# A helical minibinder against a DUF2384 domain protein

The target, a DUF2384 domain-containing protein from Persicirhabdus sediminis, had this sequence: MSSATLQQGLAFTLVENIKQKLACTDQEMASALGISLSTYARLKRTPNSSISQISSEKIYRILSAINTAYQTFDSEEDAELWLKYPSAELAGIPAHILLHEPGTTKVIQELRKIQQGVFA

The starting binder, 83 residues long, had this sequence: MTLEELKERLRELIELNYEAFTELAQIVQRFKERRARADDPEAREEIDEEKREFKKGQRPVLREIHDLIDDVSERIEEAEAAQ

Folding the sequences together gives this model.
């Protein structure tokens, strides 16, 4: 196997899937990735494009928050609804808050607090 | 309804949403714990069926809360745009 293929970042189609799950804009997702909106647009129109390793690391953190929500409610549908509606504890919509640190960590912490309420 | 009444209604709905999701998560965690302790496939299937029935009953409650949040939020936006 060529060592060059192991250094590629995540496929852009994954980014678009995540954007759809979070119901955020191209501008919001571009900001979350640390790239300009024009760079985002170029990646979107380019077949088989990939994001950088640095942007991929940001996607992995976002996925960690999404997966924590999936585990908390044992349902992608319920978790995505929780993410998309305002949270009093977070003072905003979790899907928007999780796009940047420290918001990503705050969303995970809120979900763990909700889980711990049932374990206590 | 006045803009202030709409905003108070939204706060109430957001609190109901929090309560509904907190209860959902608590009950789901109890199903997971019961399932982990079950030693045979028939017991695990009964637990899974109970969970399915619970979620089926909860789905319309969550939908109603979210529909109301969507409606009140839209009315607030319209009222603010008309100022």
């Amino acid at each position: 196997m060529s060592s060059a293929t192991l250094q590629q970042g995540l496929a852009f189609t994954l980014v678009e899937n995540i954007k759809q799950k979070l119901a955020c804009t191209d501008q919001e997702m571009a900001s979350a990735l640390g790239i300009s909106l024009s760079t985002y647009a170029r990646l979107k129109r380019t077949p088989n494009s990939s994001i950088s390793q640095i942007s991929s690391e940001k996607i992995y953190r976002i996925l960690s928050a999404i997966n924590t929500a999936y585990q908390t409610f044992d349902s992608e549908e319920d978790a995505e609804l929780w993410l998309k509606y305002p949270s009093a504890e977070l003072a905003g919509i979790p899907a928007h808050i999780l796009l940047h640190e420290p918001g990503t960590t705050k969303v995970i912490q809120e979900l763990r607090k909700i889980q711990q309420g049932v374990f206590a | 309804m006045t803009l202030e009444e709409l905003k108070e209604r939204l706060r109430e709905l957001i609190e109901l949403n929090y309560e509904a999701f907190t209860e959902l998560a608590q009950i789901v965690q109890r199903f997971k714990e019961r399932r982990a302790r079950a030693d045979d496939p028939e017991a695990r299937e009964e637990i899974d069926e109970e969970k399915r029935e619970f979620k089926k009953g909860q789905r319309p409650v969550l939908r109603e809360i979210h529909d109301l949040i969507d409606d009140v939020s839209e009315r607030i936006e319209e009222a603010e745009a008309a100022q």

The site centered on the target's Phe73, Leu81 and Trp82. Around this hydrophobic patch lay its acidic Asp74, Glu77 and Asp78, a stretch from Tyr85 to Glu89, and a helical segment carrying Ile114 and Gln115. The binder met the site with its first and second helices.

All structures here were models, and every effect on binding was predicted from them rather than measured. Each step mutated the current lead, at first the starting binder, and was judged against it.

## The rim of the site

Step 1 made Gln26Leu/His66Tyr. The binder's Gln26 had grazed target Gly117, while His66 had rested against target Leu81 and Tyr85. The pair was computed to be strongly unfavorable and was dropped. Both new side chains kept the same neighbors, so the contacts did not explain the loss, and neither mutation could be blamed alone.

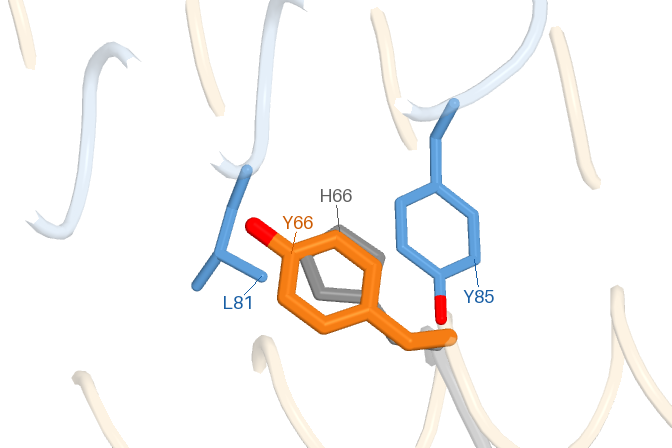
His66Tyr beside target Leu81 and Tyr85, with the old side chain in gray, the new one in orange and target residues in blue. Throughout, dashed lines are the polar contacts of just the one model drawn; the description keeps to bonds found in a majority of the models.

Step 2 made Gln29Lys/Lys55Arg. Binder Gln29 had only brushed target Gln115, whereas Lys55 had hydrogen-bonded to the backbone of target Phe73 and Asp74 and formed a salt bridge with target Asp78. The change was computed to be favorable, and the variant became the current lead. Lys29 now hydrogen-bonded to the target's Gln115 backbone, and Arg55 preserved the lysine's interactions. The longer reach at 29 or arginine's multiple hydrogen-bond donors may have helped, but their contributions were not separated.

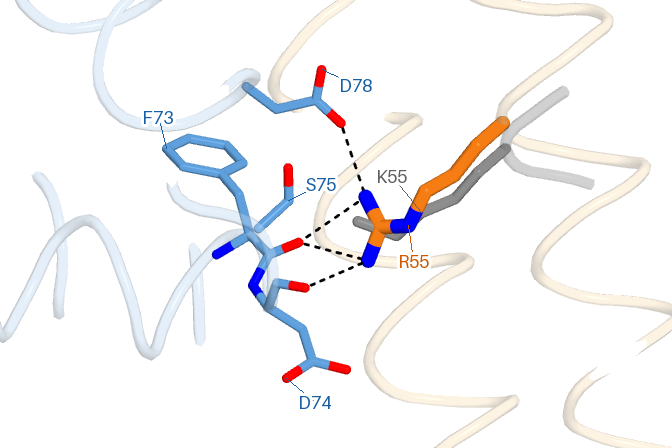
Lys55Arg with target Phe73, Asp74, Ser75 and Asp78.

In step 3, Tyr18Thr replaced a ring that had leaned on target Glu89. This was computed to be favorable and was carried forward in the current lead. Thr18 sat against target Ala88 and hydrogen-bonded to its backbone. Binder Asn17 also gained a hydrogen bond to the backbone of target Pro86, and binder Arg55 a salt bridge with target Asp74. A short hydroxyl-bearing side chain probably let the helix settle against the target's main chain.

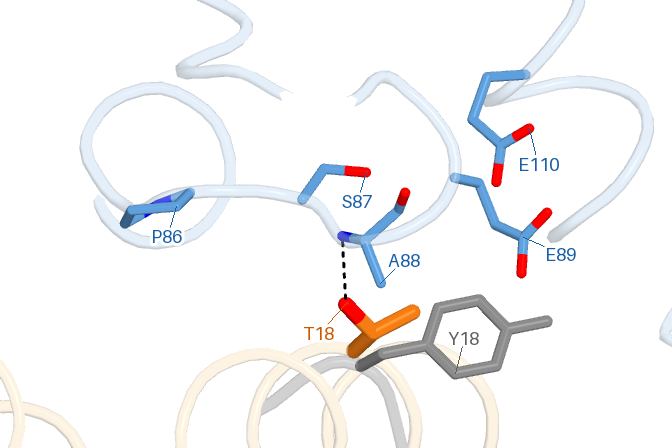
Tyr18Thr with target Pro86, Ser87, Ala88 and Glu89.

## The aromatic patch and its surroundings

Step 4 combined Ala25Asp/Asp70Val. Binder Ala25 had contacted target Phe73, and Asp70 had lain against target Tyr85 and hydrogen-bonded to it. Computed to be strongly unfavorable, the pair was discarded. The modeling yielded no reliable arrangement of the complex. Placing a carboxylate against an aromatic face could have been costly, as could removing the tyrosine's hydrogen-bond partner.

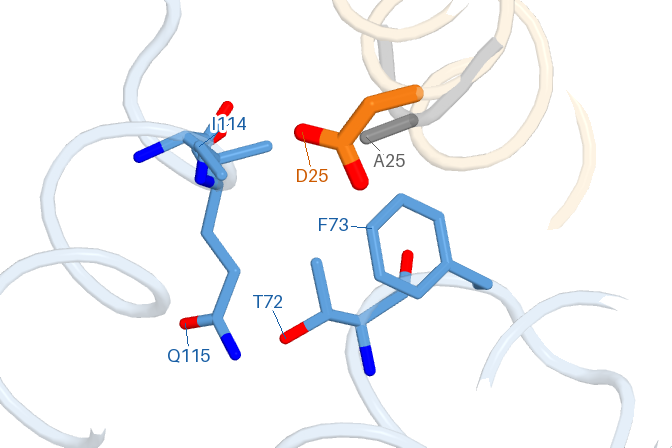
Ala25Asp, laid onto the earlier design's pose, with target Thr72, Phe73, Ile114 and Gln115.

Step 5, Arg44Lys, altered a second-helix residue that had made no consistent contact with the target. Its computed effect was neutral, and the current lead stood. Lys44 likewise stayed clear. Elsewhere, binder Arg59 engaged target Glu77 and Asp78, while binder Arg55 lost its bridge to target Asp74. Such shifts after a remote, conservative mutation suggested that these salt bridges exchanged readily between models.

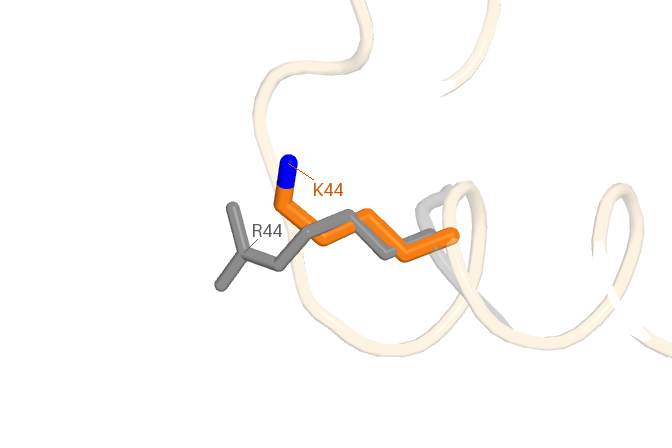
Arg44Lys, with no target residue close enough to be drawn.

Phe21Trp, in step 6, enlarged the ring that had nestled among target Phe73, Leu81 and Trp82. The result was computed to be about even, and it was not adopted. Trp21 retained those partners and reached target Asp78, but binder Leu24 lost its contacts with target Phe73 and Asp78, and Arg55 lost its bridge to target Asp74. The larger ring apparently gained ground at its neighbor's expense.

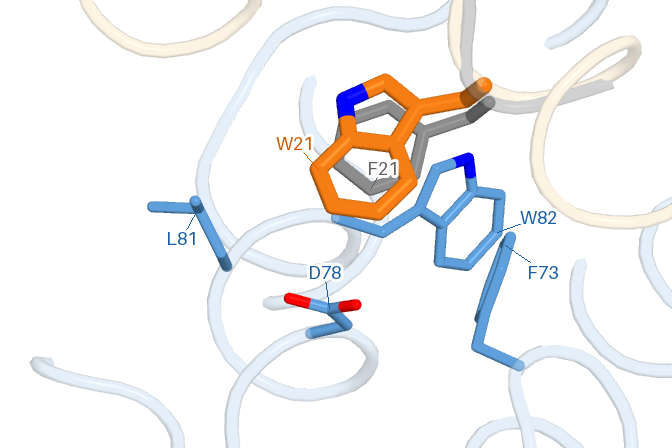
Phe21Trp among target Phe73, Asp78, Leu81 and Trp82.

Step 7 made Thr18Ile/Lys51Leu, replacing the binder's hydrogen-bond partner for the backbone of target Ala88 and a lysine that had paired with target Asp74. Together these were computed to be strongly unfavorable, and neither was kept. Ile18 and Leu51 only skimmed their former partners, and the hydrogen bonds from binder Asn17 and Lys29 disappeared too. Hydrocarbon side chains could not reproduce either polar interaction, which probably explained the loss, although each mutation's share was unknown.

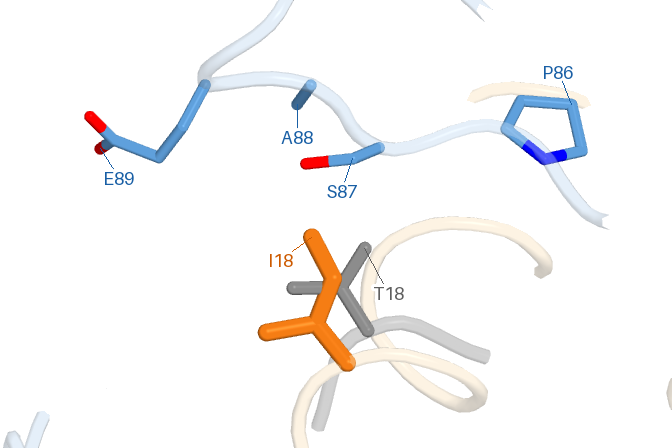
Thr18Ile with target Pro86, Ser87, Ala88 and Glu89.

Step 8 returned to the ring in contact with target Phe73, Leu81 and Trp82, this time with Phe21Lys. The mutation was computed to be strongly unfavorable and was rejected. No dependable binding geometry emerged. Since tryptophan had been tolerated, the patch probably needed a broad nonpolar surface, which a flexible, charged lysine could not supply.

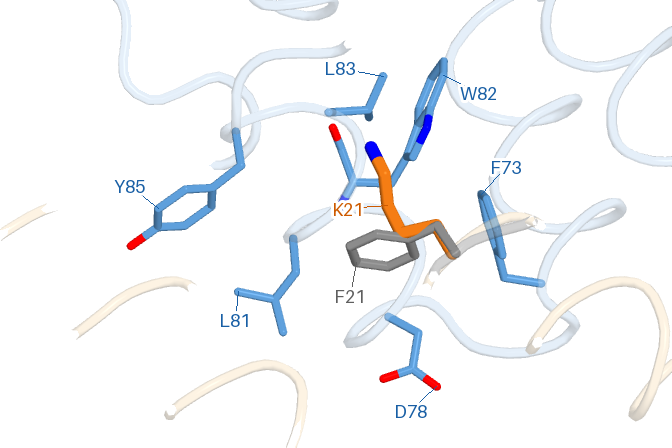
Phe21Lys, laid onto the earlier design's pose, with target Phe73, Asp78, Leu81 and Trp82.

## The first helix and the acidic edge

In step 9, Ile14Leu changed a side chain that had lain across target Pro86 and Ala88. This was computed to be unfavorable, leaving the current lead in place. Leu14 kept both contacts, but binder Thr18 moved from target Ala88 to target Glu89 and Phe119, and binder Asn17 lost its backbone hydrogen bond. Moving the side chain's branch point outward may have changed how this end of the helix was seated.

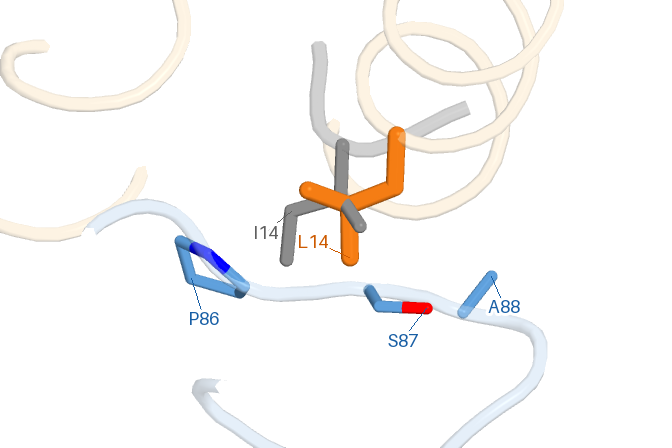
Ile14Leu beside target Pro86, Ser87 and Ala88.

Step 10, Ala25Thr, enlarged the small residue facing target Phe73. It was computed to be unfavorable and was set aside. Thr25 contacted target Ile114 instead. Binder Leu24 lost contact with target Phe73, and binder Gln26 and Lys29 lost hydrogen bonds to the backbone of target Ile114 and Gln115, respectively. The added bulk probably held the helix away from the surface.

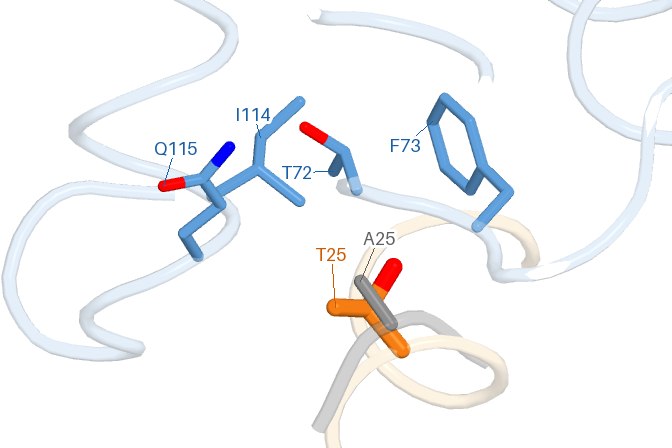
Ala25Thr with target Thr72, Phe73, Ile114 and Gln115.

Step 11 made Arg55Trp/Arg59His. Binder Arg55 had bonded to the backbone of target Phe73 and Asp74 and bridged to target Asp74 and Asp78, while Arg59 had lightly touched target Glu77. The computed effect was strongly unfavorable, so the current lead was retained. Trp55 and His59 made only glancing contacts. Removing positive charge opposite an acidic cluster was the likely cause. Arg55 had more interactions to lose, but neither mutation was tested alone.

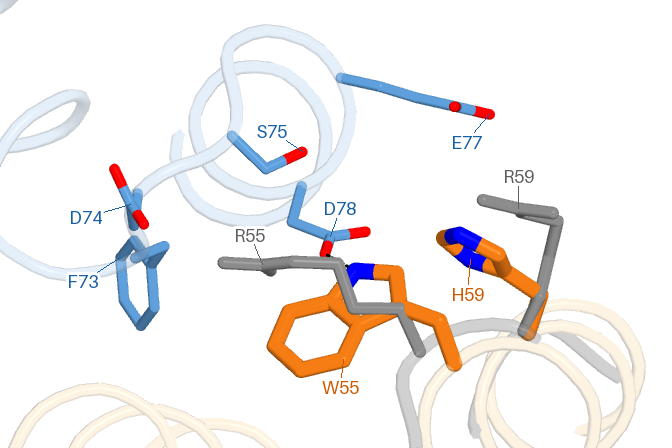
Arg55Trp/Arg59His with target Phe73, Asp74, Glu77 and Asp78.

With Ala25Gly, step 12 removed the methyl group that had touched target Phe73. The change was computed to be roughly neutral and was not kept. Gly25 made faint contact with target Thr72, Phe73 and Ile114, while binder Val28 picked up contact with target Phe73. Taken with the threonine result, this suggested that smallness mattered more here than the methyl contact itself.

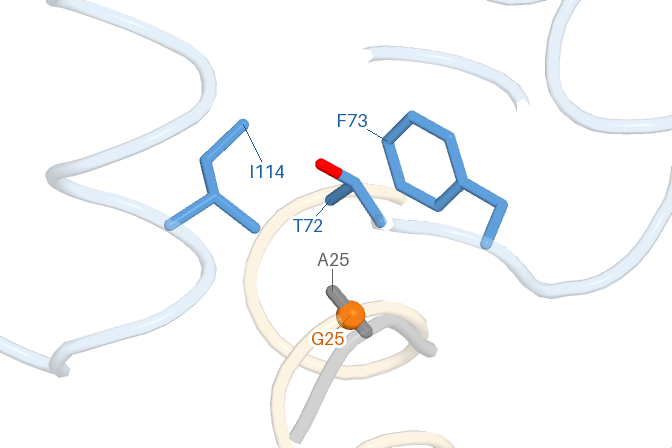
Ala25Gly with target Thr72, Phe73 and Ile114.

Step 13 made Leu24Ile, at a residue that had rested on target Phe73 and Asp78. It was computed to make little difference, and the current lead remained. Ile24 scarcely reached either partner, but binder Phe21 gained contact with target Asp78, perhaps making up the deficit.

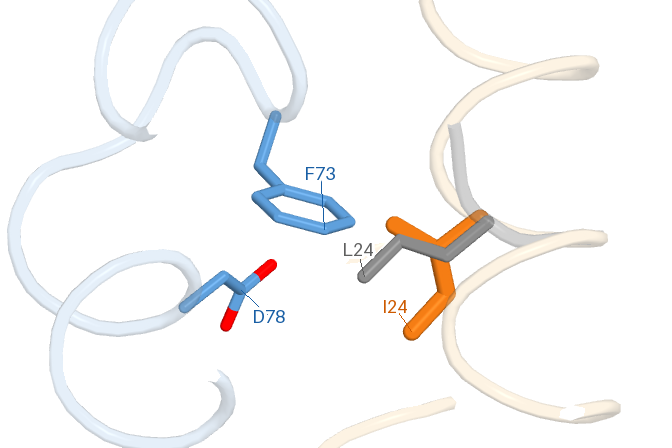
Leu24Ile beside target Phe73 and Asp78.

## The surface around the Tyr85 loop

In step 14, Ile14Val shortened the side chain lying over target Pro86 and Ala88. The computed outcome was neutral, and isoleucine stayed. Val14 kept both contacts and added target Ser87. Unlike leucine, valine branches at the beta carbon as isoleucine does, which may have preserved the local fit.

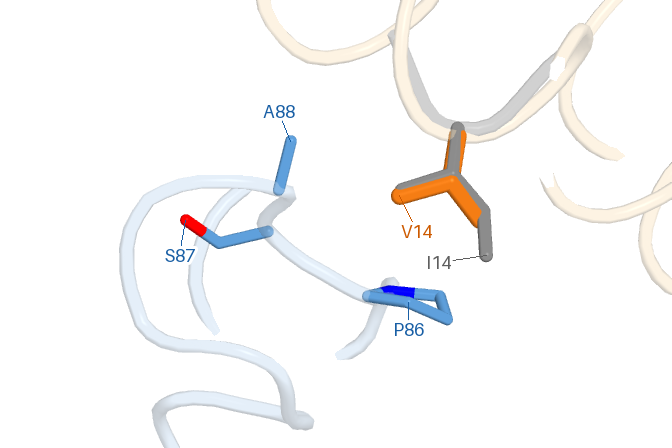
Ile14Val beside target Pro86, Ser87 and Ala88.

Step 15, Ile14Phe, put a ring in place of the same isoleucine next to target Pro86 and Ala88. This was computed to be unfavorable and was dropped. Phe14 still touched both, but binder Thr18 no longer fitted snugly against target Ala88. Leucine and phenylalanine had each disturbed Thr18, suggesting that position 14 was best served by a compact, beta-branched residue.

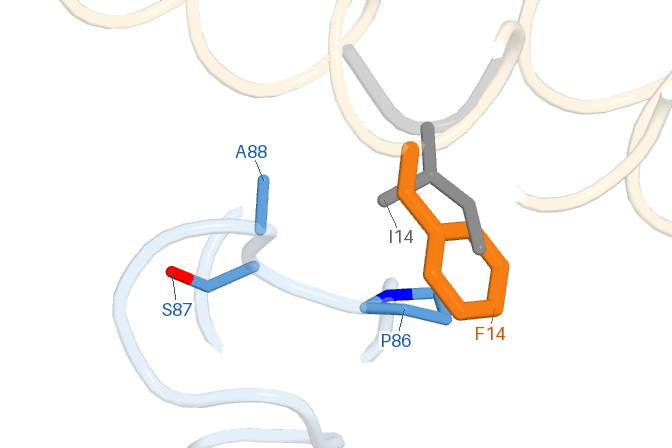
Ile14Phe beside target Pro86, Ser87 and Ala88.

Step 16 made His66Leu, where the histidine had contacted target Leu81 and Tyr85. Computed to be neither favorable nor unfavorable, it did not displace the current lead. Leu66 held the same contacts, although binder Asn17 lost its hydrogen bond to the target's Pro86 backbone. A medium-sized side chain appeared sufficient here. Whether tyrosine had been too large remained open, since it had been paired with Gln26Leu.

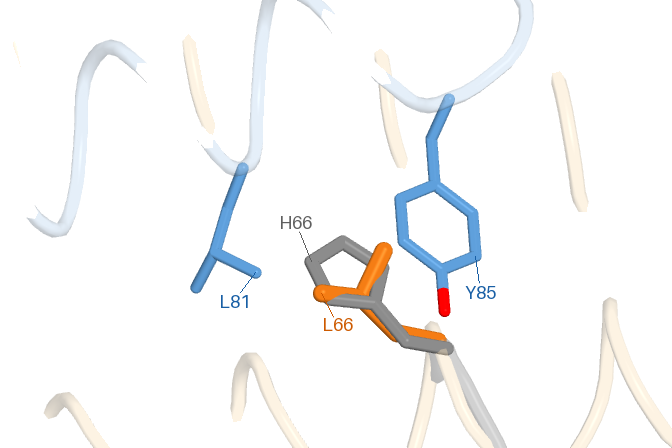
His66Leu beside target Leu81 and Tyr85.

## The interface as a whole

The best design was the lead from step 3, carrying Tyr18Thr/Gln29Lys/Lys55Arg. It was computed to be favorable relative to the start, and its interface was predicted with confidence.

Its sequence was: MTLEELKERLRELIELNTEAFTELAQIVKRFKERRARADDPEAREEIDEEKREFRKGQRPVLREIHDLIDDVSERIEEAEAAQ

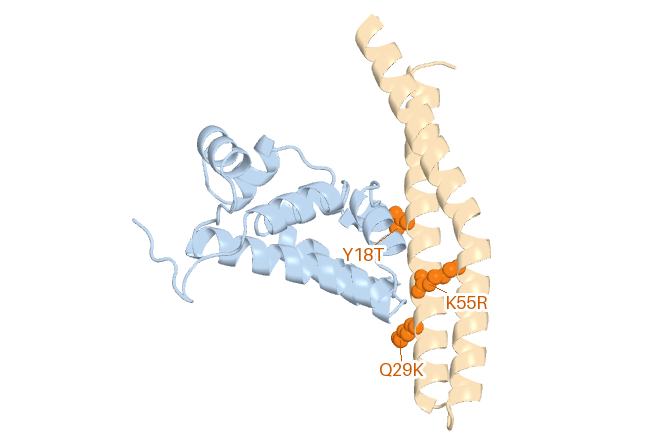
The final complex, with the target in pale blue, the binder in pale orange and the side chains that differ from the start as orange spheres.

At the center, the predictions favored an aromatic residue at binder position 21 against target Phe73, Leu81 and Trp82, with leucine or isoleucine at 24 and alanine or glycine at 25. Near target Pro86 and Ala88, they favored isoleucine or valine at 14 and threonine at 18, with binder Asn17 also bonding to the target's backbone.

Around the rim, the favored design set Lys51 and Arg55 against the target's acidic cluster, and Gln26, Lys29 and Lys32 against its main chain. Histidine or leucine at binder position 66, together with Ile69 and Asp70, covered target Tyr85. Support for the individual polar rim residues was less direct, since they were changed only in pairs or not at all.

The predictions argued against lysine at 21, added bulk at 25, and leucine or phenylalanine at 14. The paired mutations also cautioned against trading the binder's salt bridges and hydrogen bonds for hydrophobic side chains.